# Antibody variants against a cyanobacterial DUF4926 protein

A strand tyrosine stands out on this DUF4926 domain-containing protein from Cyanobacteriota: it offers the starting antibody Fv both a ring to lean on and a hydrogen-bonding partner. All structures and binding changes here are computed predictions, unconfirmed by experiment.

Target: MDIGDLVRLRQPFSPEPNSERTYSYGIIAGIVWSEDASPPSSPAEIVLYLYDLDTQQIYVDSAGLQAIYAFRPDELELL

Starting Fv: VH: QVQLQESGPGLVKPSETLSLTCTVSGFSISNKFYHWVRQAPGKGLEWLGVIWYTGRTNYNTPFTSRLTISVDTSKNQFSLKLSSVTAADTAVYYCARMDGMALHHWGQGTLVTVSS VL: EIVLTQSPDFQSVTPKEKVTITCRASQSVSFFLHWYQQKPDQSPKLLIKHISESVSGIPSRFSGSGSGTDFTLTINSLEAEDAATYYCQQTMQMPQTFGQGTKLEIK

Folding the sequences together gives this model.
Amino acid sequence: MDIGDLVRLRQPFSPEPNSERTYSYGIIAGIVWSEDASPPSSPAEIVLYLYDLDTQQIYVDSAGLQAIYAFRPDELELL
Amino acid sequence: QVQLQESGPGLVKPSETLSLTCTVSGFSISNKFYHWVRQAPGKGLEWLGVIWYTGRTNYNTPFTSRLTISVDTSKNQFSLKLSSVTAADTAVYYCARMDGMALHHWGQGTLVTVSS
Amino acid sequence: EIVLTQSPDFQSVTPKEKVTITCRASQSVSFFLHWYQQKPDQSPKLLIKHISESVSGIPSRFSGSGSGTDFTLTINSLEAEDAATYYCQQTMQMPQTFGQGTKLEIK
Repeated sequence: MDIGDLVRLRQPFSPEPNSERTYSYGIIAGIVWSEDASPPSSPAEIVLYLYDLDTQQIYVDSAGLQAIYAFRPDELELL
Repeated sequence: QVQLQESGPGLVKPSETLSLTCTVSGFSISNKFYHWVRQAPGKGLEWLGVIWYTGRTNYNTPFTSRLTISVDTSKNQFSLKLSSVTAADTAVYYCARMDGMALHHWGQGTLVTVSS
Repeated sequence: EIVLTQSPDFQSVTPKEKVTITCRASQSVSFFLHWYQQKPDQSPKLLIKHISESVSGIPSRFSGSGSGTDFTLTINSLEAEDAATYYCQQTMQMPQTFGQGTKLEIK
């Protein structure tokens, strides 16, 4: 599991609360590790760009930014 | 070790269809993006398009009407068809596999010459 | 479309010197900026991914830096085998694009 990897969200995610648009994939932009864990540590959170596999484009918010979102590892499926 | 190899005719007549196949070996074709990139003699790299292993594609704008990329997972292969070719389509054609949003694995390339 | 402009187009270089090659993007590409080396009659080879991440099997003299729109590939002690053409690529946005290339020759 590394920066740049494509992952699947176990549940479709909506970045815009008033939109029916959802995303089922993400590209890893960051990994937050647990502070107190001894090796092997599991990640505490995984930060994603949302990715539309059909258009092959990263989600762009209304401000024109590629917003990132944090997920727990158990919300994601490695491909 | 992942290896990619382009195959197909090296000579194509103008107005005909250029057809190439990339064979993936050493790894399953599943869960990856596959790309075609070309390079005209003495020129830079030109990205043609990408296919997700299930068949979803995206093509570079100038090629949307002429380019078809397809995948055959049972043969561990993906292919390119470029219709209505001209001399401007003479190039070395590379297939590539993307990992982590970068092109980690490249075929050795195959020269296709468009000539009468 | 995101245009990548490399500088210089061509450089004649001396072994053991430090070489820098720049790539400027017409808009932000986040970390989706990669560098490739292409020797004559060979396929491109990935050198650096995600601006600055090393790639297995690539000599440590190659490094990358930058952010957003301005990126640099550095060769810290040039070797004769580094004579090649170097390309940057963005994979942030479709269509994916390459820079026009920078050719390095040995003096």

Numbering is sequential along each chain. Antibody residues are marked VH or VL; unmarked residues belong to the target. Initially, VL covers that tyrosine, Tyr49, while VH covers Leu6, Tyr51 and Leu53. Each round is compared with the parent sequence, the best design up to that point.

## Round 1: VH N58Q

VH N58Q is predicted to be severely damaging. VH Asn58 hydrogen-bonds to the target backbone at Thr55, whereas the glutamine variant yields no reliable complex. An extra methylene may push the amide out of position.

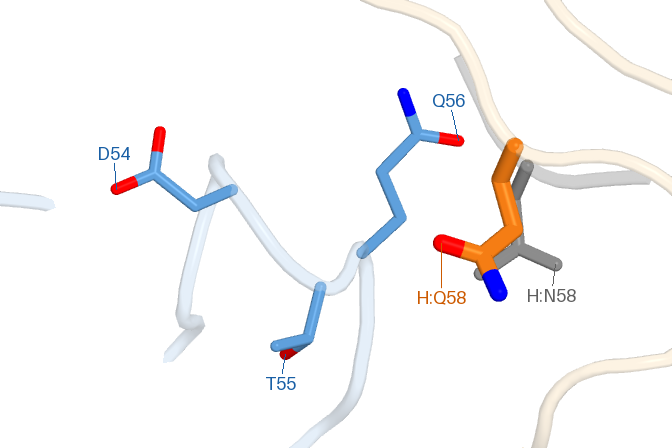
VH N58Q, with the old side chain gray, the new one orange, and target Asp54, Thr55 and Gln56 blue. Throughout, dashed lines are the polar contacts of just the one model drawn; the description keeps to bonds found in a majority of the models.

## Round 2: VL S30T and F31Y

With VL S30T and F31Y, predicted affinity falls sharply. In the parent, VL Ser30 hydrogen-bonds to Tyr49, and VL Phe31 rests against Ile3, Ala29 and Tyr49. The variant cannot be placed confidently. The added methyl or hydroxyl may crowd this patch, but their effects cannot be separated.

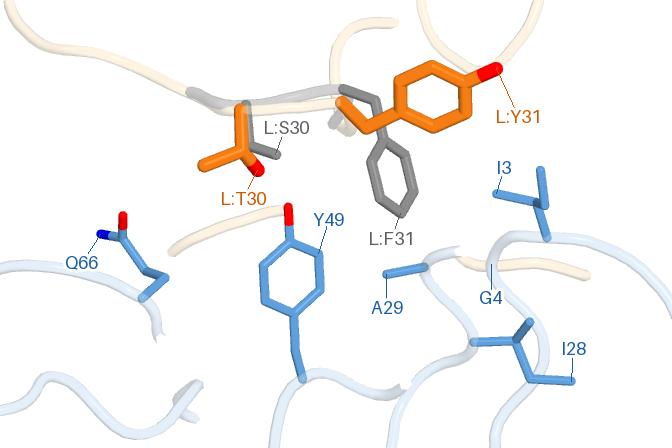
VL S30T and F31Y with target Ile3, Ala29, Tyr49 and Gln66.

## Round 3: VH F33R

VH F33R ranks far worse. VH Phe33 sits among Leu6, Tyr51, Leu53 and Gln56, and no dependable arrangement emerges with arginine. Burying a charge in these largely nonpolar surroundings is probably costly.

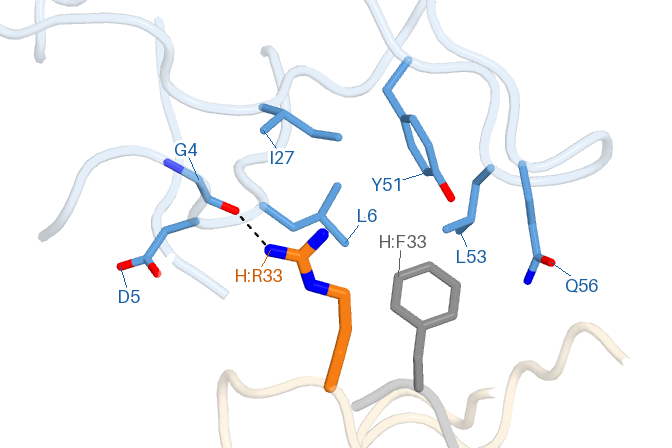
VH F33R with target Leu6, Tyr51, Leu53 and Gln56.

## Round 4: VL S30A

VL S30A is predicted to be advantageous and enters the parent sequence. Serine's hydrogen bond to Tyr49 gives way to alanine's close contact with Tyr49 and Gln66, while VL Ser28 gains a hydrogen bond to Gln66. A snug methyl apparently suits this spot better than a hydroxyl, which must shed water to bind.

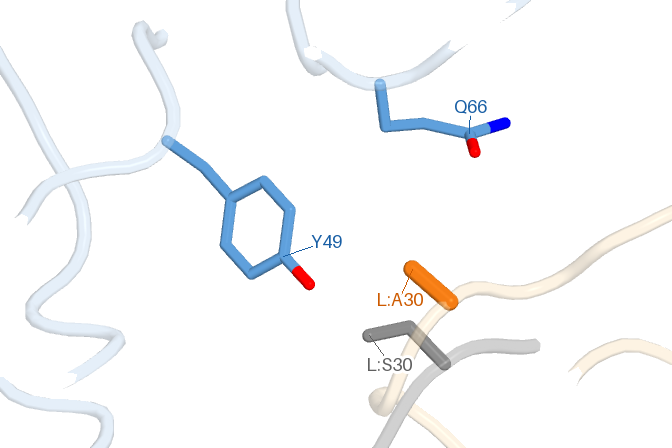
VL S30A beside target Tyr49 and Gln66.

## Round 5: VH F33M and T57D

Pairing VH F33M with T57D makes the modelled interaction much weaker, leaving no trustworthy structure. Flexible methionine replaces the ring lying against Tyr51 and Leu53, and a charge appears where VH Thr57 only grazes Gln56. Losing the ring is a plausible cause, though not an isolated one.

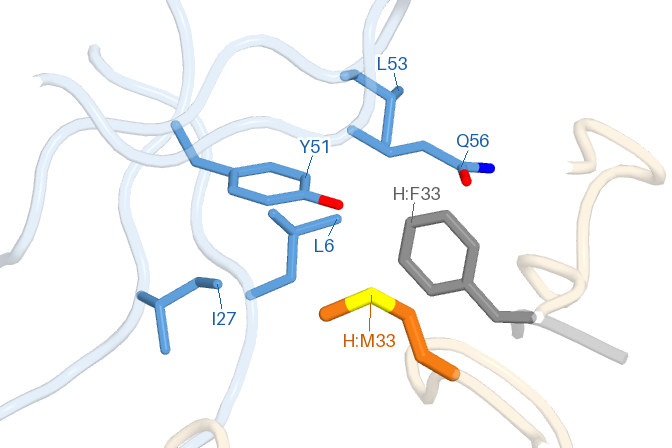
VH F33M with target Leu6, Tyr51, Leu53 and Gln56.

## Round 6: VH R56K

VH R56K is predicted to be tolerated, ranking about level, and the parent stays unchanged. Lysine still touches Asp54 and makes a backbone hydrogen bond to Gln56, but arginine's salt bridge to Asp54 disappears. That charge pair may contribute little overall.

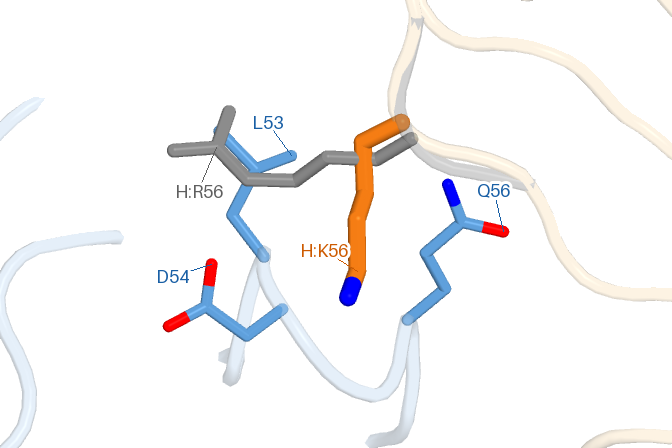
VH R56K near target Leu53, Asp54 and Gln56.

## Round 7: VH G100S and VL M94V

With VH G100S and VL M94V, predicted affinity rises, and both are carried forward. Where VH Gly100 scarcely reaches the target, serine meets Gly4 and hydrogen-bonds to Asp5. VL Val94 keeps methionine's contact with Gln56 and adds a backbone hydrogen bond to Gln57. Meanwhile, VH Asn58 trades its Thr55 bond for contact with Gln56. Either replacement could supply the gain.

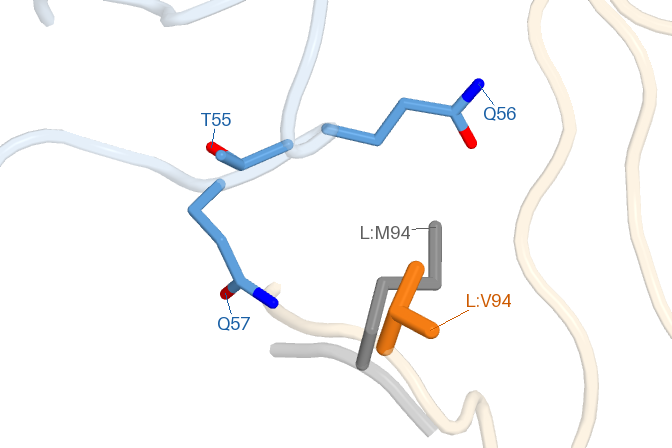
VL M94V alongside target Thr55, Gln56 and Gln57.

## Round 8: VH F33W and W52F

The combination of VH F33W and W52F ranks worse. VH Trp33 retains Tyr51 and Leu53 but loses Gln56, and VH Phe52 retains Leu53 but loses Leu6. The VH Asn31 contact with Leu79 and the VL Val94 bond to Gln57 also go. Ring size and placement seem to matter beyond aromatic character.

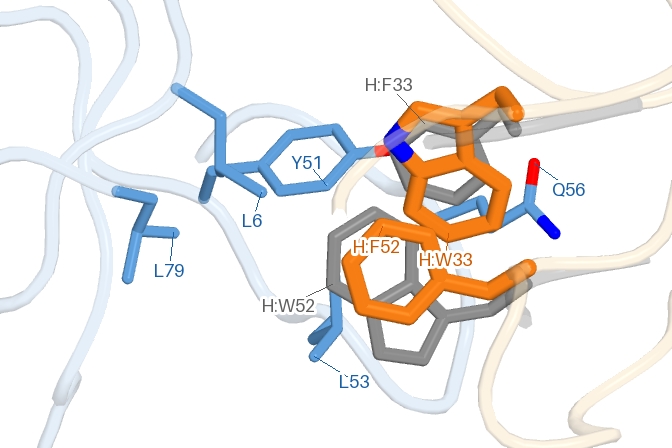
VH F33W and W52F with target Leu6, Tyr51, Leu53, Gln56 and Leu79.

## Round 9: VL F32N

VL F32N greatly weakens the modelled interaction. VL Phe32 lies against Ile27, Tyr49 and Ile58, and the variant has no convincing bound structure. A small polar amide probably cannot cover this hydrophobic surface.

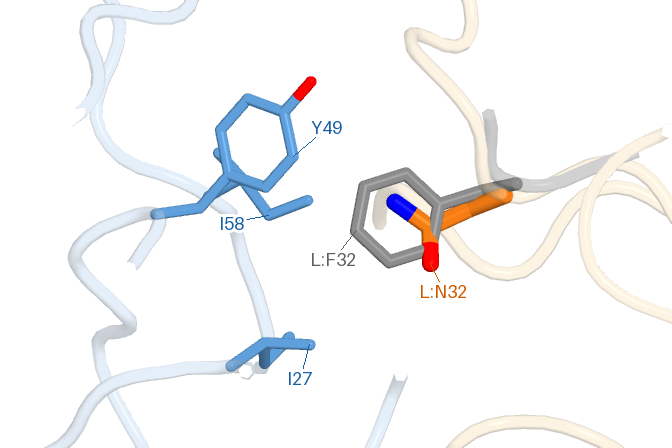
VL F32N facing target Ile27, Tyr49 and Ile58.

## Round 10: VH N58D

VH N58D is predicted to be damaging. Aspartate preserves asparagine's contact with Gln56 and even adds a hydrogen bond to it, so the contacts do not explain the decline. Repulsion from nearby Asp54 is one possibility.

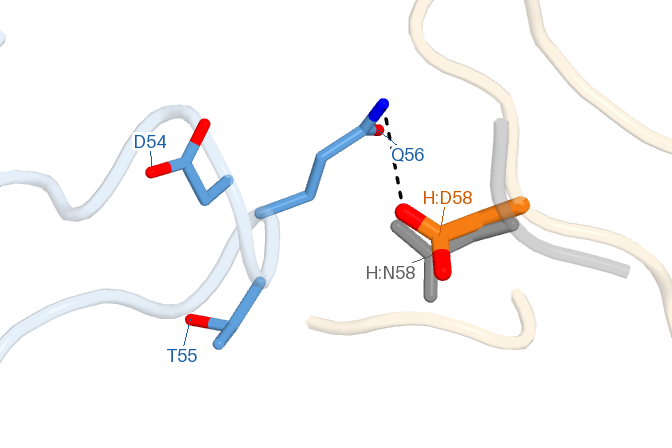
VH N58D near target Asp54, Thr55 and Gln56.

## Round 11: VL A30S and Q93Y

When VL A30S accompanies Q93Y, predicted affinity falls. VL Ser30 regains its hydrogen bond to Tyr49, and VL Tyr93 bonds to Gln66, whereas glutamine only brushes Gln57. VH Asn58 switches from Gln56 back to the Thr55 backbone, and VL Val94 loses its Gln57 bond. The result fits the preference for alanine in round 4, although the new tyrosine may also contribute.

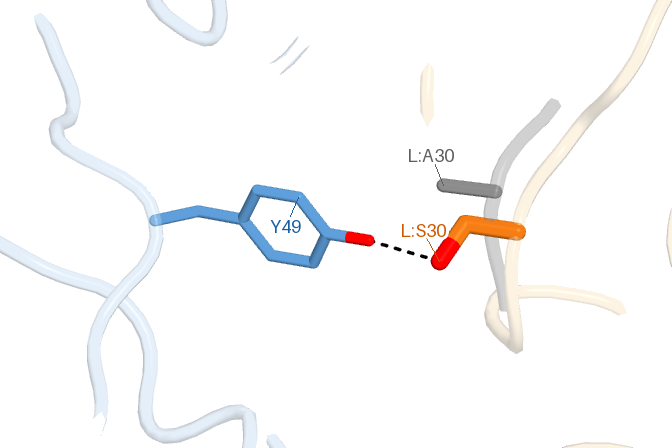
VL A30S beside target Tyr49.

## Round 12: VH S100G and VL F32E

Together, VH S100G and VL F32E rank far worse, with no credible complex. Glycine removes the hydroxyl that bonds to Asp5, and glutamate puts a charge where phenylalanine meets Ile27, Tyr49 and Ile58. Round 9 suggests that losing the ring could be enough.

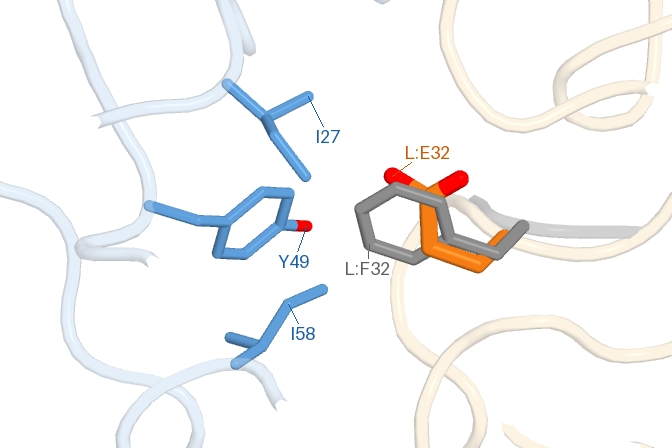
VL F32E with target Ile27, Tyr49 and Ile58.

## Round 13: VH V50Y and VL F32V

VH V50Y plus VL F32V is predicted to be highly damaging, and the binding geometry is uncertain. VL Val32 is hydrophobic but perhaps too short to span Ile27, Tyr49 and Ile58 as the ring does. Alternatively, tyrosine may crowd the place where VH Val50 lightly touches Gln56.

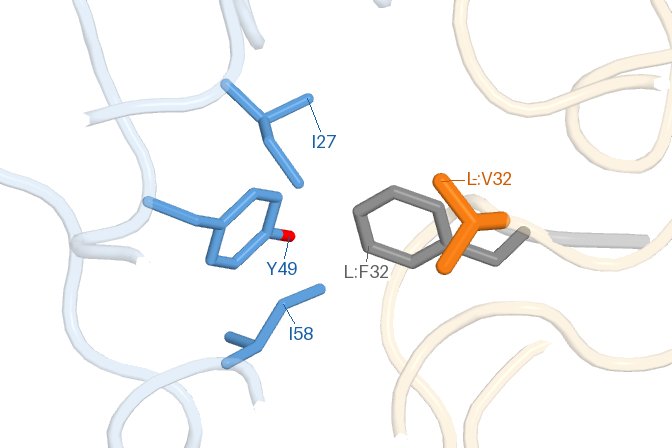
VL F32V opposite target Ile27, Tyr49 and Ile58.

## Round 14: VH R56I

VH R56I strengthens the modelled interaction and joins the parent sequence. Isoleucine gives up the salt bridge but stays against Asp54 and also reaches Leu53, while VH Asn58 gains a hydrogen bond to Gln56. Taken with the lysine result, this suggests that nonpolar fit matters more here than charge pairing.

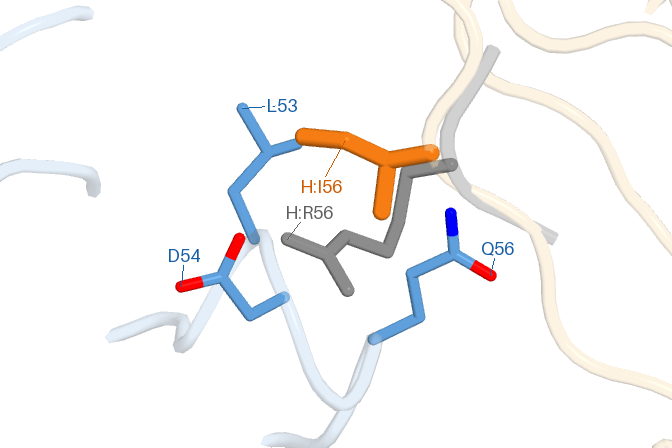
VH R56I beside target Leu53, Asp54 and Gln56.

## Round 15: VL V29T

VL V29T leaves predicted affinity essentially unchanged and is not kept. Valine's marginal contact with Gln66 lapses, threonine finds no consistent partner, and VH Asn31 loses contact with Leu79. Both contacts appear to be of minor importance.

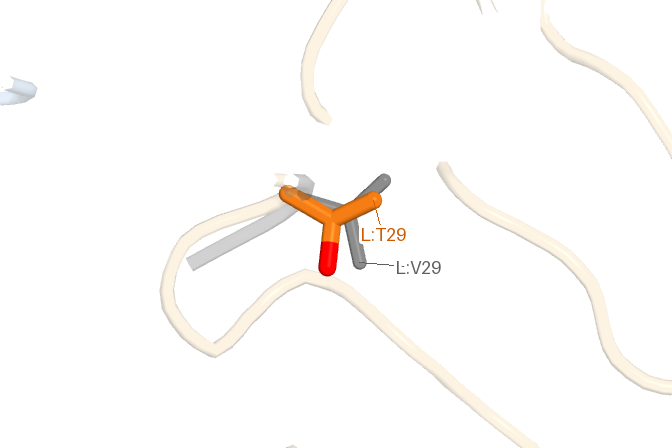
VL V29T, with no target residue close enough to draw.

## Round 16: VL Q93N and V94A

VL Q93N with V94A ranks better, and both are retained. Whereas VL Gln93 only skims Gln56 and Gln57, asparagine settles against Gln57, hydrogen-bonding to it and to the Ile58 backbone. VL Ala94 keeps the backbone bond to Gln57 and exchanges valine's packing against Gln56 for a hydrogen bond between the backbones. VH Asn58 loses its bond to Gln56. Shorter side chains may let the loop approach the strand more closely, though neither replacement is tested alone.

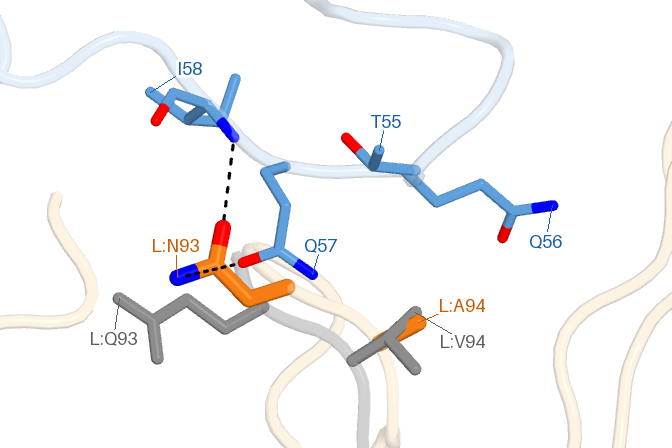
VL Q93N and V94A along target Thr55, Gln56, Gln57 and Ile58.

## The resulting design and what the target favors

The best design carries VH R56I and G100S with VL S30A, Q93N and M94A. It ranks far better than the start, and its interface is confidently predicted.

Final Fv: VH: QVQLQESGPGLVKPSETLSLTCTVSGFSISNKFYHWVRQAPGKGLEWLGVIWYTGITNYNTPFTSRLTISVDTSKNQFSLKLSSVTAADTAVYYCARMDSMALHHWGQGTLVTVSS VL: EIVLTQSPDFQSVTPKEKVTITCRASQSVAFFLHWYQQKPDQSPKLLIKHISESVSGIPSRFSGSGSGTDFTLTINSLEAEDAATYYCQQTMNAPQTFGQGTKLEIK

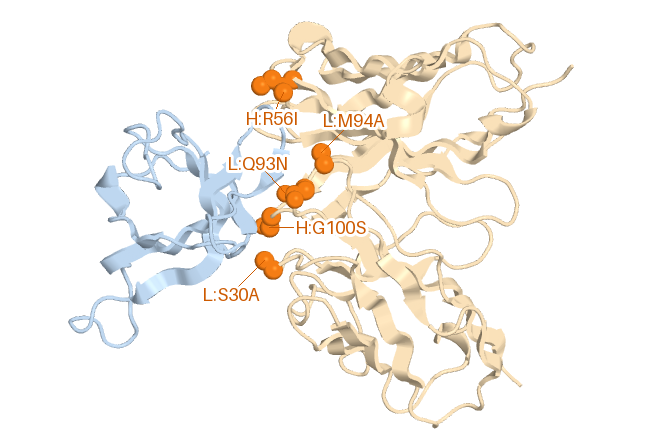
The whole final complex, with the target pale blue, the binder pale orange and side chains that differ from the start as orange spheres.

The predictions favor aromatic cover over the target's hydrophobic patches. The clearest cases are VL Phe32, against Ile27, Tyr49 and Ile58, and VH Phe33, against Leu6, Tyr51 and Leu53. VL Phe31 and VH Trp52 extend that cover, although they are only varied alongside other positions.

Around these rings, the models prefer compact side chains: alanine at VL 30 beside Tyr49, and nonpolar isoleucine at VH 56 beside Leu53. At VH 58, asparagine outranks both a longer amide and an acid. Paired replacements also support serine at VH 100 for bonding to Asp5, and asparagine and alanine at VL 93 and 94 for bonding along the strand from Gln56 to Ile58.

The predictions argue against polar or charged substitutes for the central phenylalanines and, less directly, against resizing them. They also discourage keeping a residue merely for its hydrogen bond or salt bridge: at VL 30 and VH 56, predicted affinity rises when that interaction gives way to nonpolar contact.